Interviewer: How does a nanobody grip a mostly helical surface where charged side chains lie among greasy ones? That is the problem posed by this site on an HPr family phosphocarrier protein from Eubacteriales.

The target sequence is: MKEYTYQVKNELGMHARPAGMFVKLAKQSQSVIEIQKGDKKVNVSRLLAVMGMGIRQGDTITLTVDGPDEEQVFPEVQKVCDEIL

The starting nanobody is: QVQLVETGGGLVQTGGSLRLSCKASGRTSFIFSYGWFRQAPGKERDFVAKIAVILDSTTYADSVKGRFTISRDNASNMVYLLMNNLKPEDTAVYYCAAEDLLYGDDSDEDEYHYWGQGTQVTVSS

Computed backbone of the complex, before any changes:
């Protein structure tokens, strides 16, 4: 399992674009990708659930990647955070 | 912005081999798959092969399976199509294409957002 804690920089927060990018990563992956904010933890394959988390600029979130291809998937998850969020 | 440039096309005899190359440049870090397509005169563009960036997993059209091999070199941003046992029906303009994660949504449909100019492959009898 790989874990990445990130403070959201994007003024729009977790809007449809970054949420959709995580969905696409999950669909191409054999790993489970989850996002957590506080008590809420959601599988990123569920677009509306991700968008419903209320993730805003300045929020701290934790992404986890757990599966047989986690070593290949985890850097791609980090890129979405670093370059889009 | 991603740019794709194909090379390696040409004239080859039936039963021959060619290797096509596609150089990707620009903002390639969010490309999550590459594909090869072909279009014969007067026909629709047909899928040939694709390769996923994460696992290098490949998918082929039935008409080329066992004869064509897609591969990539991540360090050089190169995508290749090795074409063996070529047939006259393989004659077409071959296009490299890329799917960009930046256009992510919840759709399962493959969407190729960047395309090369194409390279001609002609297989003679």
């Amino acid at each position: 399992m790989k874990e990445y804690t990130y403070q959201v920089k994007n003024e729009l927060g977790m809007h449809a674009r970054p949420a959709g990018m995580f969905v696409k990563l999950a669909k191409q992956s054999q790993s489970v990708i989850e996002i957590q904010k506080g008590d809420k933890k959601v599988n990123v394959s569920r677009l509306l659930a991700v968008m419903g988390m209320g993730i805003r600029q300045g929020d701290t979130i934790t992404l986890t990647v757990d599966g047989p291809d986690e070593e290949q998937v985890f850097p791609e998850v980090q890129k979405v955070c670093d370059e889009i969020l | 912005q991603v740019q794709l440039v194909e090379t390696g096309g040409g004239l080859v005899q039936t039963g021959g081999s060619l290797r096509l190359s596609c150089k990707a440049s620009g903002r390639t870090s969010f490309i999550f798959s590459y594909g090869w397509f072909r279009q014969a005169p007067g026909k629709e563009r047909d899928f040939v092969a694709k390769i996923a960036v994460i696992l290098d997993s490949t998918t082929y059209a039935d008409s080329v399976k066992g004869r064509f091999t897609i591969s990539r070199d991540n360090a050089s941003n190169m995508v290749y199509l090795l074409m063996n046992n070529l047939k006259p029906e393989d004659t077409a303009v071959y296009y490299c294409a890329a799917e960009d994660l930046l256009y992510g949504d919840d759709s399962d449909e493959d969407e190729y957002h960047y395309w090369g100019q194409g390279t001609q492959v002609t297989v003679s009898s």

Designer: Burying greasy groups pays, but burying a charge without a partner is costly. Every structure and outcome here is computed, and none is measured. Numbering runs sequentially along each chain, without an antibody scheme. Each trial alters the parent sequence, the best design so far.

Interviewer: Suppose L101M and D105N are present in CDR3. Does the nanobody become a poorer binder?

Designer: The starting design has no reliable pose, so neither old residue has known partners. Yes, the variant is predicted to be poorer. It also lacks a reliable pose, so contacts offer no explanation.

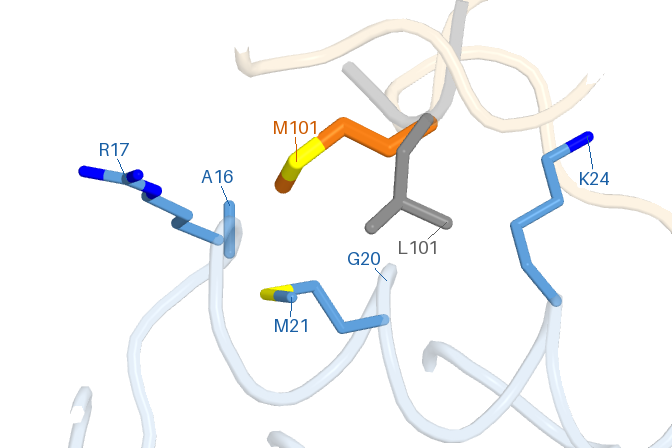
L101M near target Arg17, Met21 and Lys24, with the old binder laid onto the new pose; close-ups show old side chains gray, new ones orange and target residues blue. Dashes in these pictures mark polar contacts in a single prediction; the text follows the consensus of the predictions, so the two can differ.

Interviewer: Do F30V in CDR1 and A52E in CDR2 improve binding?

Designer: Again, the old contacts are unknown. No, predicted binding gets worse. With neither design confidently placed, the cause stays open.

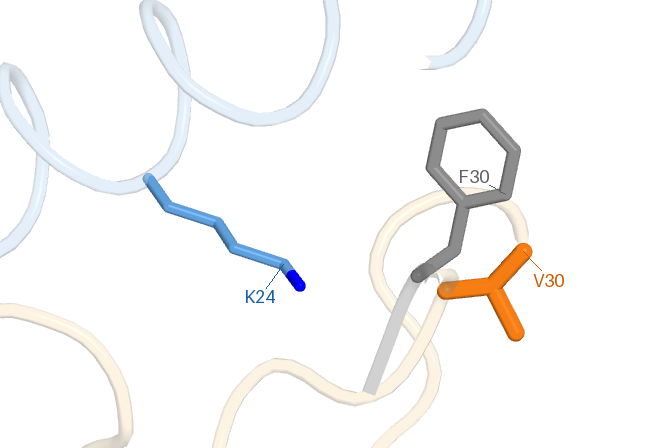
F30V near target Lys24, with the old binder laid onto the new pose.

Interviewer: How does a variant with S33Q in CDR1 and D105T in CDR3 compare with the parent sequence?

Designer: Neither old residue has an established contact. The variant comes out ahead in predicted affinity, and both changes are kept. A credible pose appears, with binder Gln33 grazing target Gln28, and binder Thr105 brushing target Gly20 and Lys24. Such light contacts hardly explain the gain, and neither change can be credited alone.

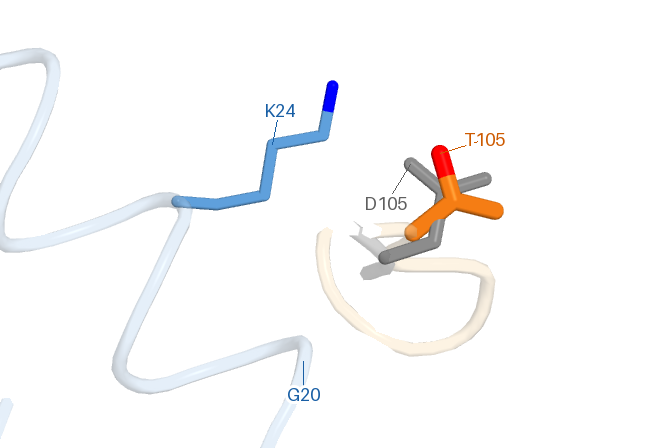
D105T beside target Gly20 and Lys24.

Interviewer: Suppose F32T and T105S are added. Is binding weaker?

Designer: Binder Phe32 rests against target Lys24 and Gln28, while Thr105 just reaches Gly20 and Lys24. Yes, it is predicted to be weaker, and the pose becomes uncertain. Both side chains shrink, and losing the ring's cover over the lysine's carbon chain may contribute.

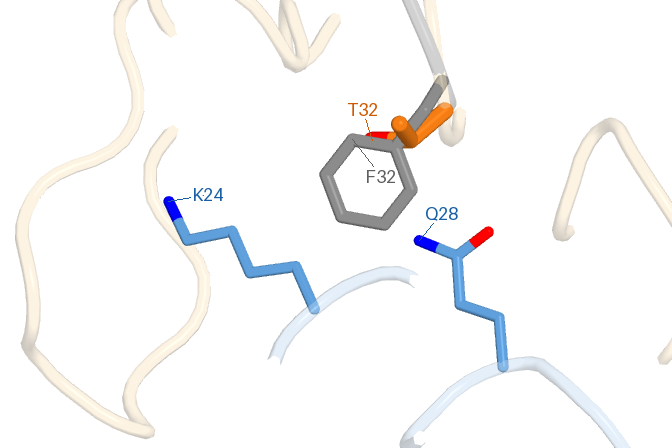
F32T beside target Lys24 and Gln28.

Interviewer: Do F30R and the CDR3 change E99Y help?

Designer: Binder Phe30 nestles among target Met21, Lys79, Val80, Glu83 and Ile84, and binder Glu99 forms a salt bridge with target Lys24. No, modelled binding is far worse, with no dependable pose. Putting a charge into a greasy patch and removing an ion pair could each be costly.

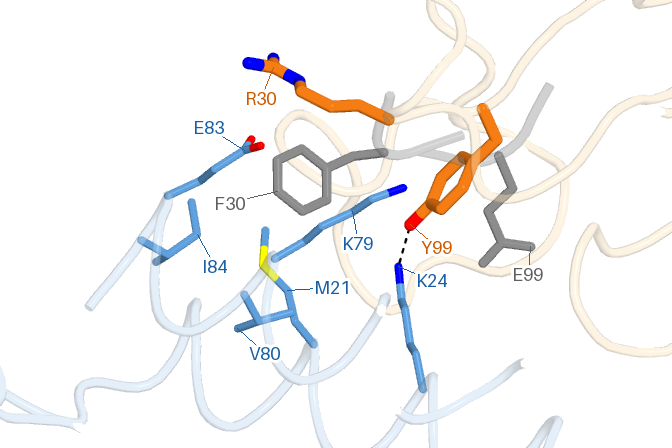
F30R and E99Y with target Met21, Lys24, Val80 and Ile84.

Interviewer: Where do L101Y and D106G leave affinity relative to the parent sequence?

Designer: Binder Leu101 lies against target Met21, Lys24 and Leu25. Binder Asp106 has a backbone hydrogen bond with target Lys27 and leans on Leu47. The variant falls far short in the predictions and cannot be placed reliably. Tyrosine may fit the leucine's space badly, and glycine may loosen CDR3.

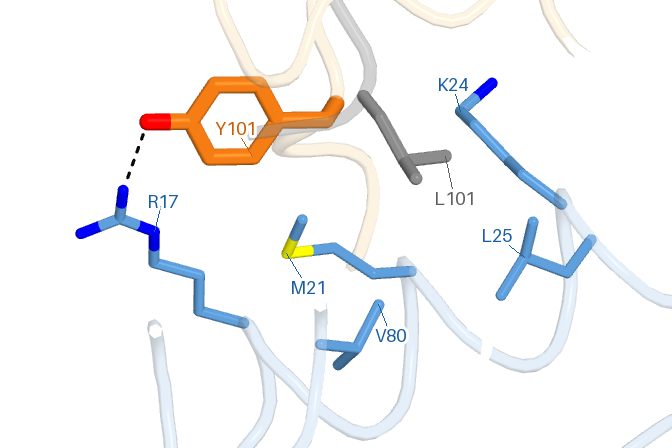
L101Y among target Met21, Lys24 and Leu25.

Interviewer: Suppose CDR2 carries I54V and L55G. Is this a poorer binder?

Designer: Binder Ile54 touches target Gln72 and Glu76, and Leu55 sits against Asp69 in a target loop. Yes, it is expected to be poorer, and its pose is unresolved. Trimming both side chains plausibly leaves too little contact at this edge.

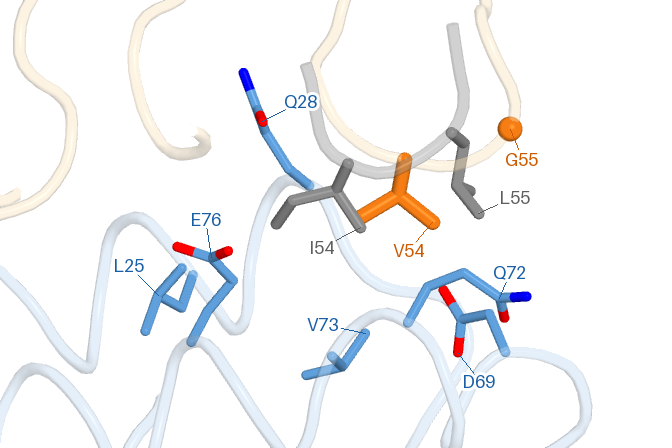
I54V and L55G near target Asp69, Gln72 and Glu76, with the variant laid onto the earlier pose.

Interviewer: Does L55Y alone improve binding?

Designer: It replaces the same leucine beside target Asp69. No, computed binding worsens, and no clear pose remains. The large, rigid ring may be hard to accommodate there.

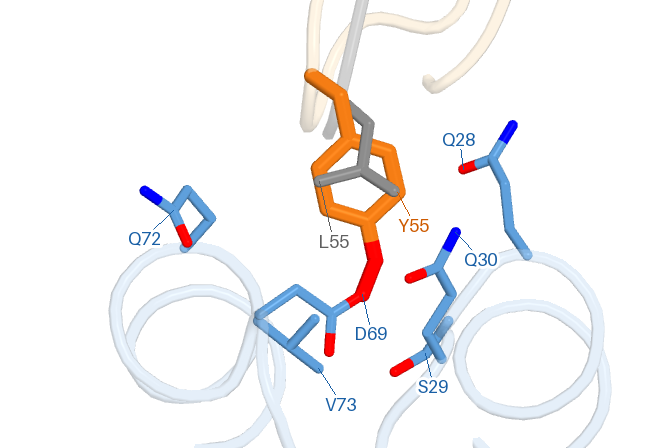
L55Y near target Asp69, Gln72 and Val73.

Interviewer: How does F30D compare with the parent sequence?

Designer: The binder's ring normally covers the patch around target Met21, Val80 and Ile84. The variant trails in predicted affinity and has no settled pose. This single change suggests that the ring matters. Aspartate offers little nonpolar surface and would bring a negative charge near target Glu83.

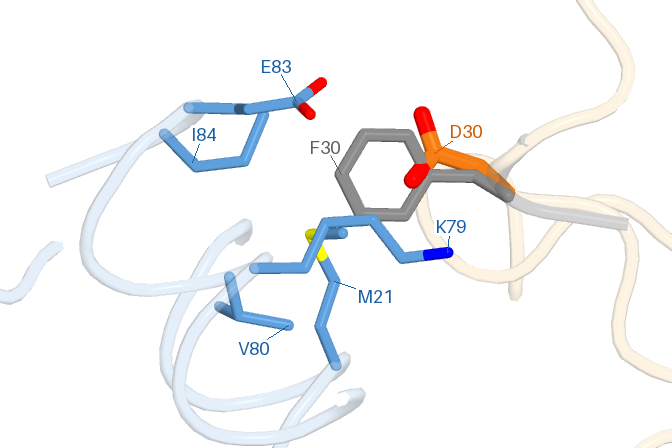
F30D near target Met21, Val80, Glu83 and Ile84, with the variant laid onto the earlier pose.

Interviewer: Suppose we have F30Y with I54S. Does binding suffer?

Designer: Binder Phe30 occupies that same patch, and Ile54 meets target Gln72 and Glu76. Yes, the prediction is worse, with no trustworthy pose. Tyrosine's hydroxyl may be unwelcome, but the loss of isoleucine's bulk could equally be responsible.

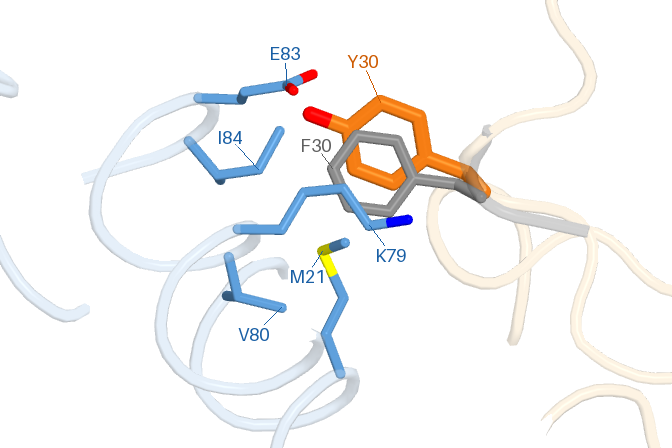
F30Y near target Met21, Val80 and Ile84, with the variant laid onto the earlier pose.

Interviewer: Do I54V and L101E together strengthen binding?

Designer: Binder Ile54 contacts target Gln72 and Glu76, while Leu101 contacts Met21, Lys24 and Leu25. No, predicted binding is much worse, and the placement is uncertain. A carboxylate against methionine and leucine is a likely liability, even with a lysine nearby, though the valine may share the blame.

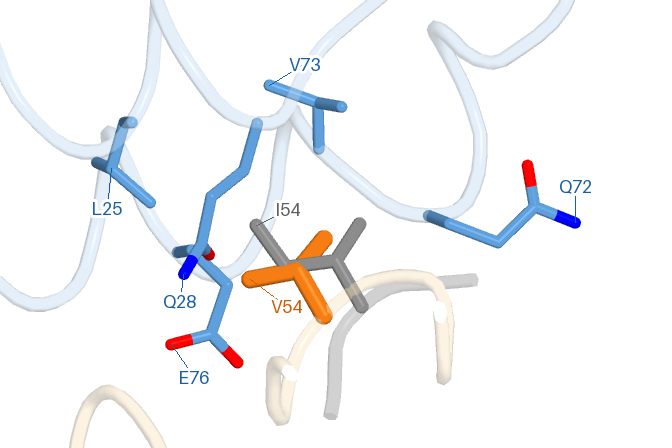
I54V beside target Gln72, Val73 and Glu76.

Interviewer: How does L101T by itself measure up?

Designer: It removes the leucine from target Met21, Lys24 and Leu25. It falls short of the parent sequence in modelled affinity and lacks a firm pose. Threonine is shorter and more polar, so it probably covers this surface less well. Alongside the paired trials with methionine, tyrosine and glutamate, that suggests both leucine's shape and its greasiness count.

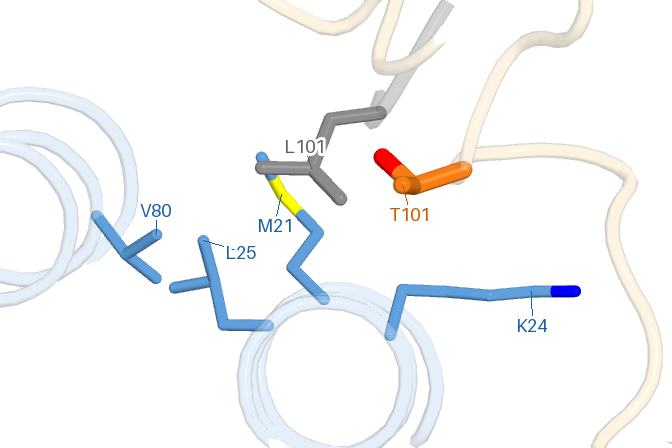
L101T among target Met21, Lys24 and Leu25.

Interviewer: Suppose A52N and the CDR3 change Y103F are present. Is the binder poorer?

Designer: Binder Ala52 only skims target Gln28, and Tyr103 has no lasting contact. No, it is predicted to be far better, and both changes join the parent sequence. Binder Asn52 now hydrogen bonds to Gln28, and Phe103 lightly touches target Arg17. Pairing two neutral amides is an appealing explanation, but the phenylalanine's share cannot be separated out.

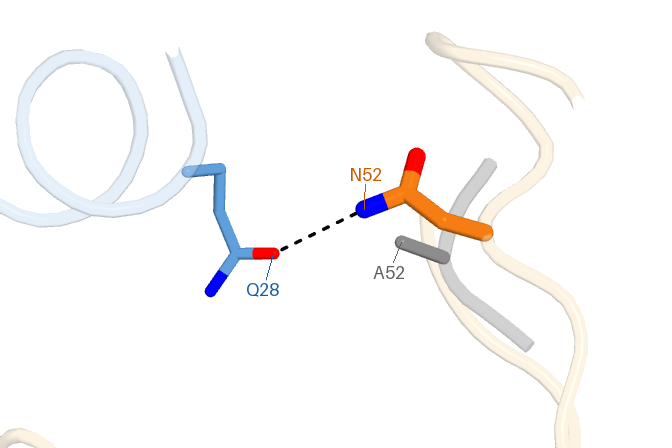
A52N beside target Gln28.

Interviewer: Does D108Y in CDR3 improve binding?

Designer: Binder Asp108 forms a salt bridge with target Lys27. No, computed binding is far worse, and the pose is no longer dependable. Tyrosine cannot supply the negative charge, so the ion pair is probably important, although the added bulk could also hurt.

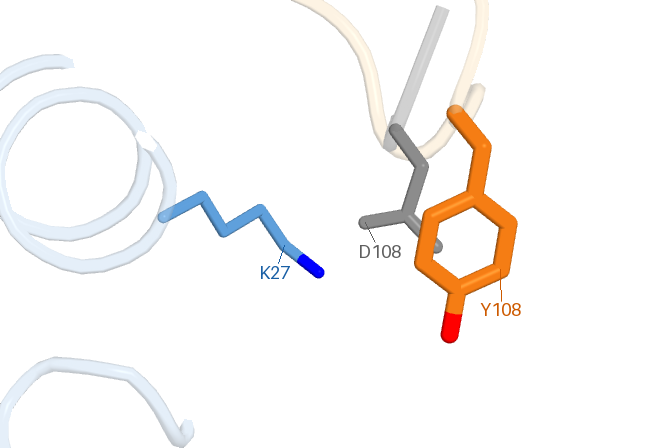
D108Y near target Lys27, with the variant laid onto the earlier pose.

Interviewer: How does L55T compare with the parent sequence?

Designer: Binder Leu55 still rests on target Asp69. The variant outperforms the parent sequence in predicted affinity, so the change is kept. Thr55 touches the same aspartate, and the contacts alone do not explain the gain. A compact polar side chain may suit this charged neighbor, whereas tyrosine may be too large and glycine too small.

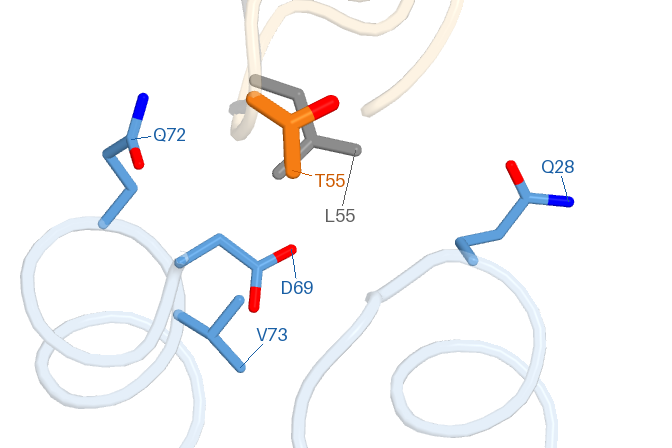
L55T near target Asp69, Gln72 and Val73.

Interviewer: Suppose F30W and I54S are combined. Does the binder become poorer?

Designer: Binder Phe30 holds its usual patch, and Ile54 now lies against target Gln72, Val73 and Glu76. Yes, it is predicted to be far poorer. Trp30 keeps the phenylalanine's partners, but Ser54 loses Val73 and only grazes the others. Binder Glu109 gains a backbone hydrogen bond with target Lys24, which evidently does not compensate. Lost packing at position 54 is a plausible cause, though tryptophan may also fit less well.

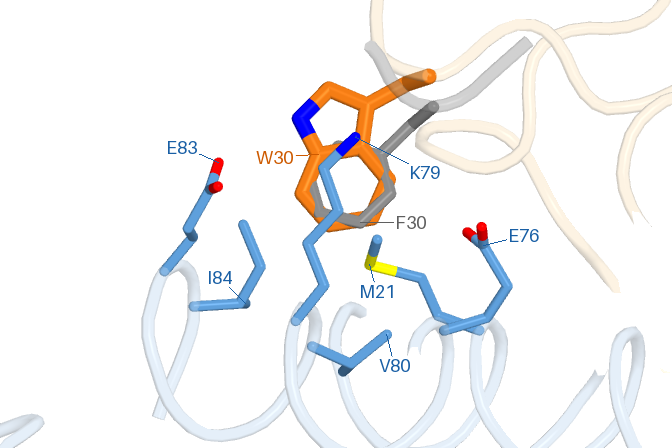
F30W among target Met21, Lys79, Val80, Glu83 and Ile84.

Interviewer: Which design is best overall?

Designer: The one carrying S33Q, A52N, L55T, Y103F and D105T. It is predicted to bind far better than the start, with a confidently modelled interface.

Its sequence is: QVQLVETGGGLVQTGGSLRLSCKASGRTSFIFQYGWFRQAPGKERDFVAKINVITDSTTYADSVKGRFTISRDNASNMVYLLMNNLKPEDTAVYYCAAEDLLFGTDSDEDEYHYWGQGTQVTVSS

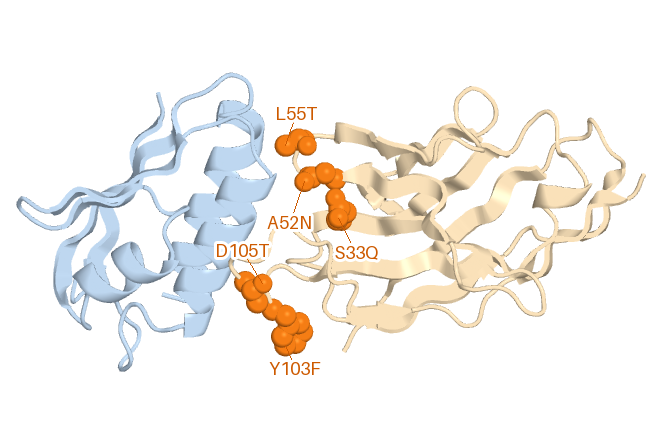
The final complex, with the target pale blue, the binder pale orange and side chains that differ from the start as orange spheres.

Interviewer: What does this target want from a binder?

Designer: The predictions favor well-fitted nonpolar side chains over its greasy patches. Binder Phe30 covers target Met21, Val80 and Ile84, Leu101 covers Met21 and Leu25, and Leu102 adds contact with Met21. Binder Phe32 lies on target Lys24 and Gln28, and Ile54 on Gln72, Val73 and Glu76, although the evidence for those positions comes from paired changes.

Around this packing, they favor matched polar groups: binder Asp108 with target Lys27, Glu99 with Lys24, Asn52 with Gln28, and a compact Thr55 beside Asp69. Backbone hydrogen bonds also link binder Ser29, Asp106 and Ser107 to target Lys79, Lys27 and Lys24, respectively.

They disfavor charges at binder positions 30 and 101, shrinking the nonpolar residues at 32, 54 and 101, a bulky ring at 55, and giving up the acids that meet the target's lysines.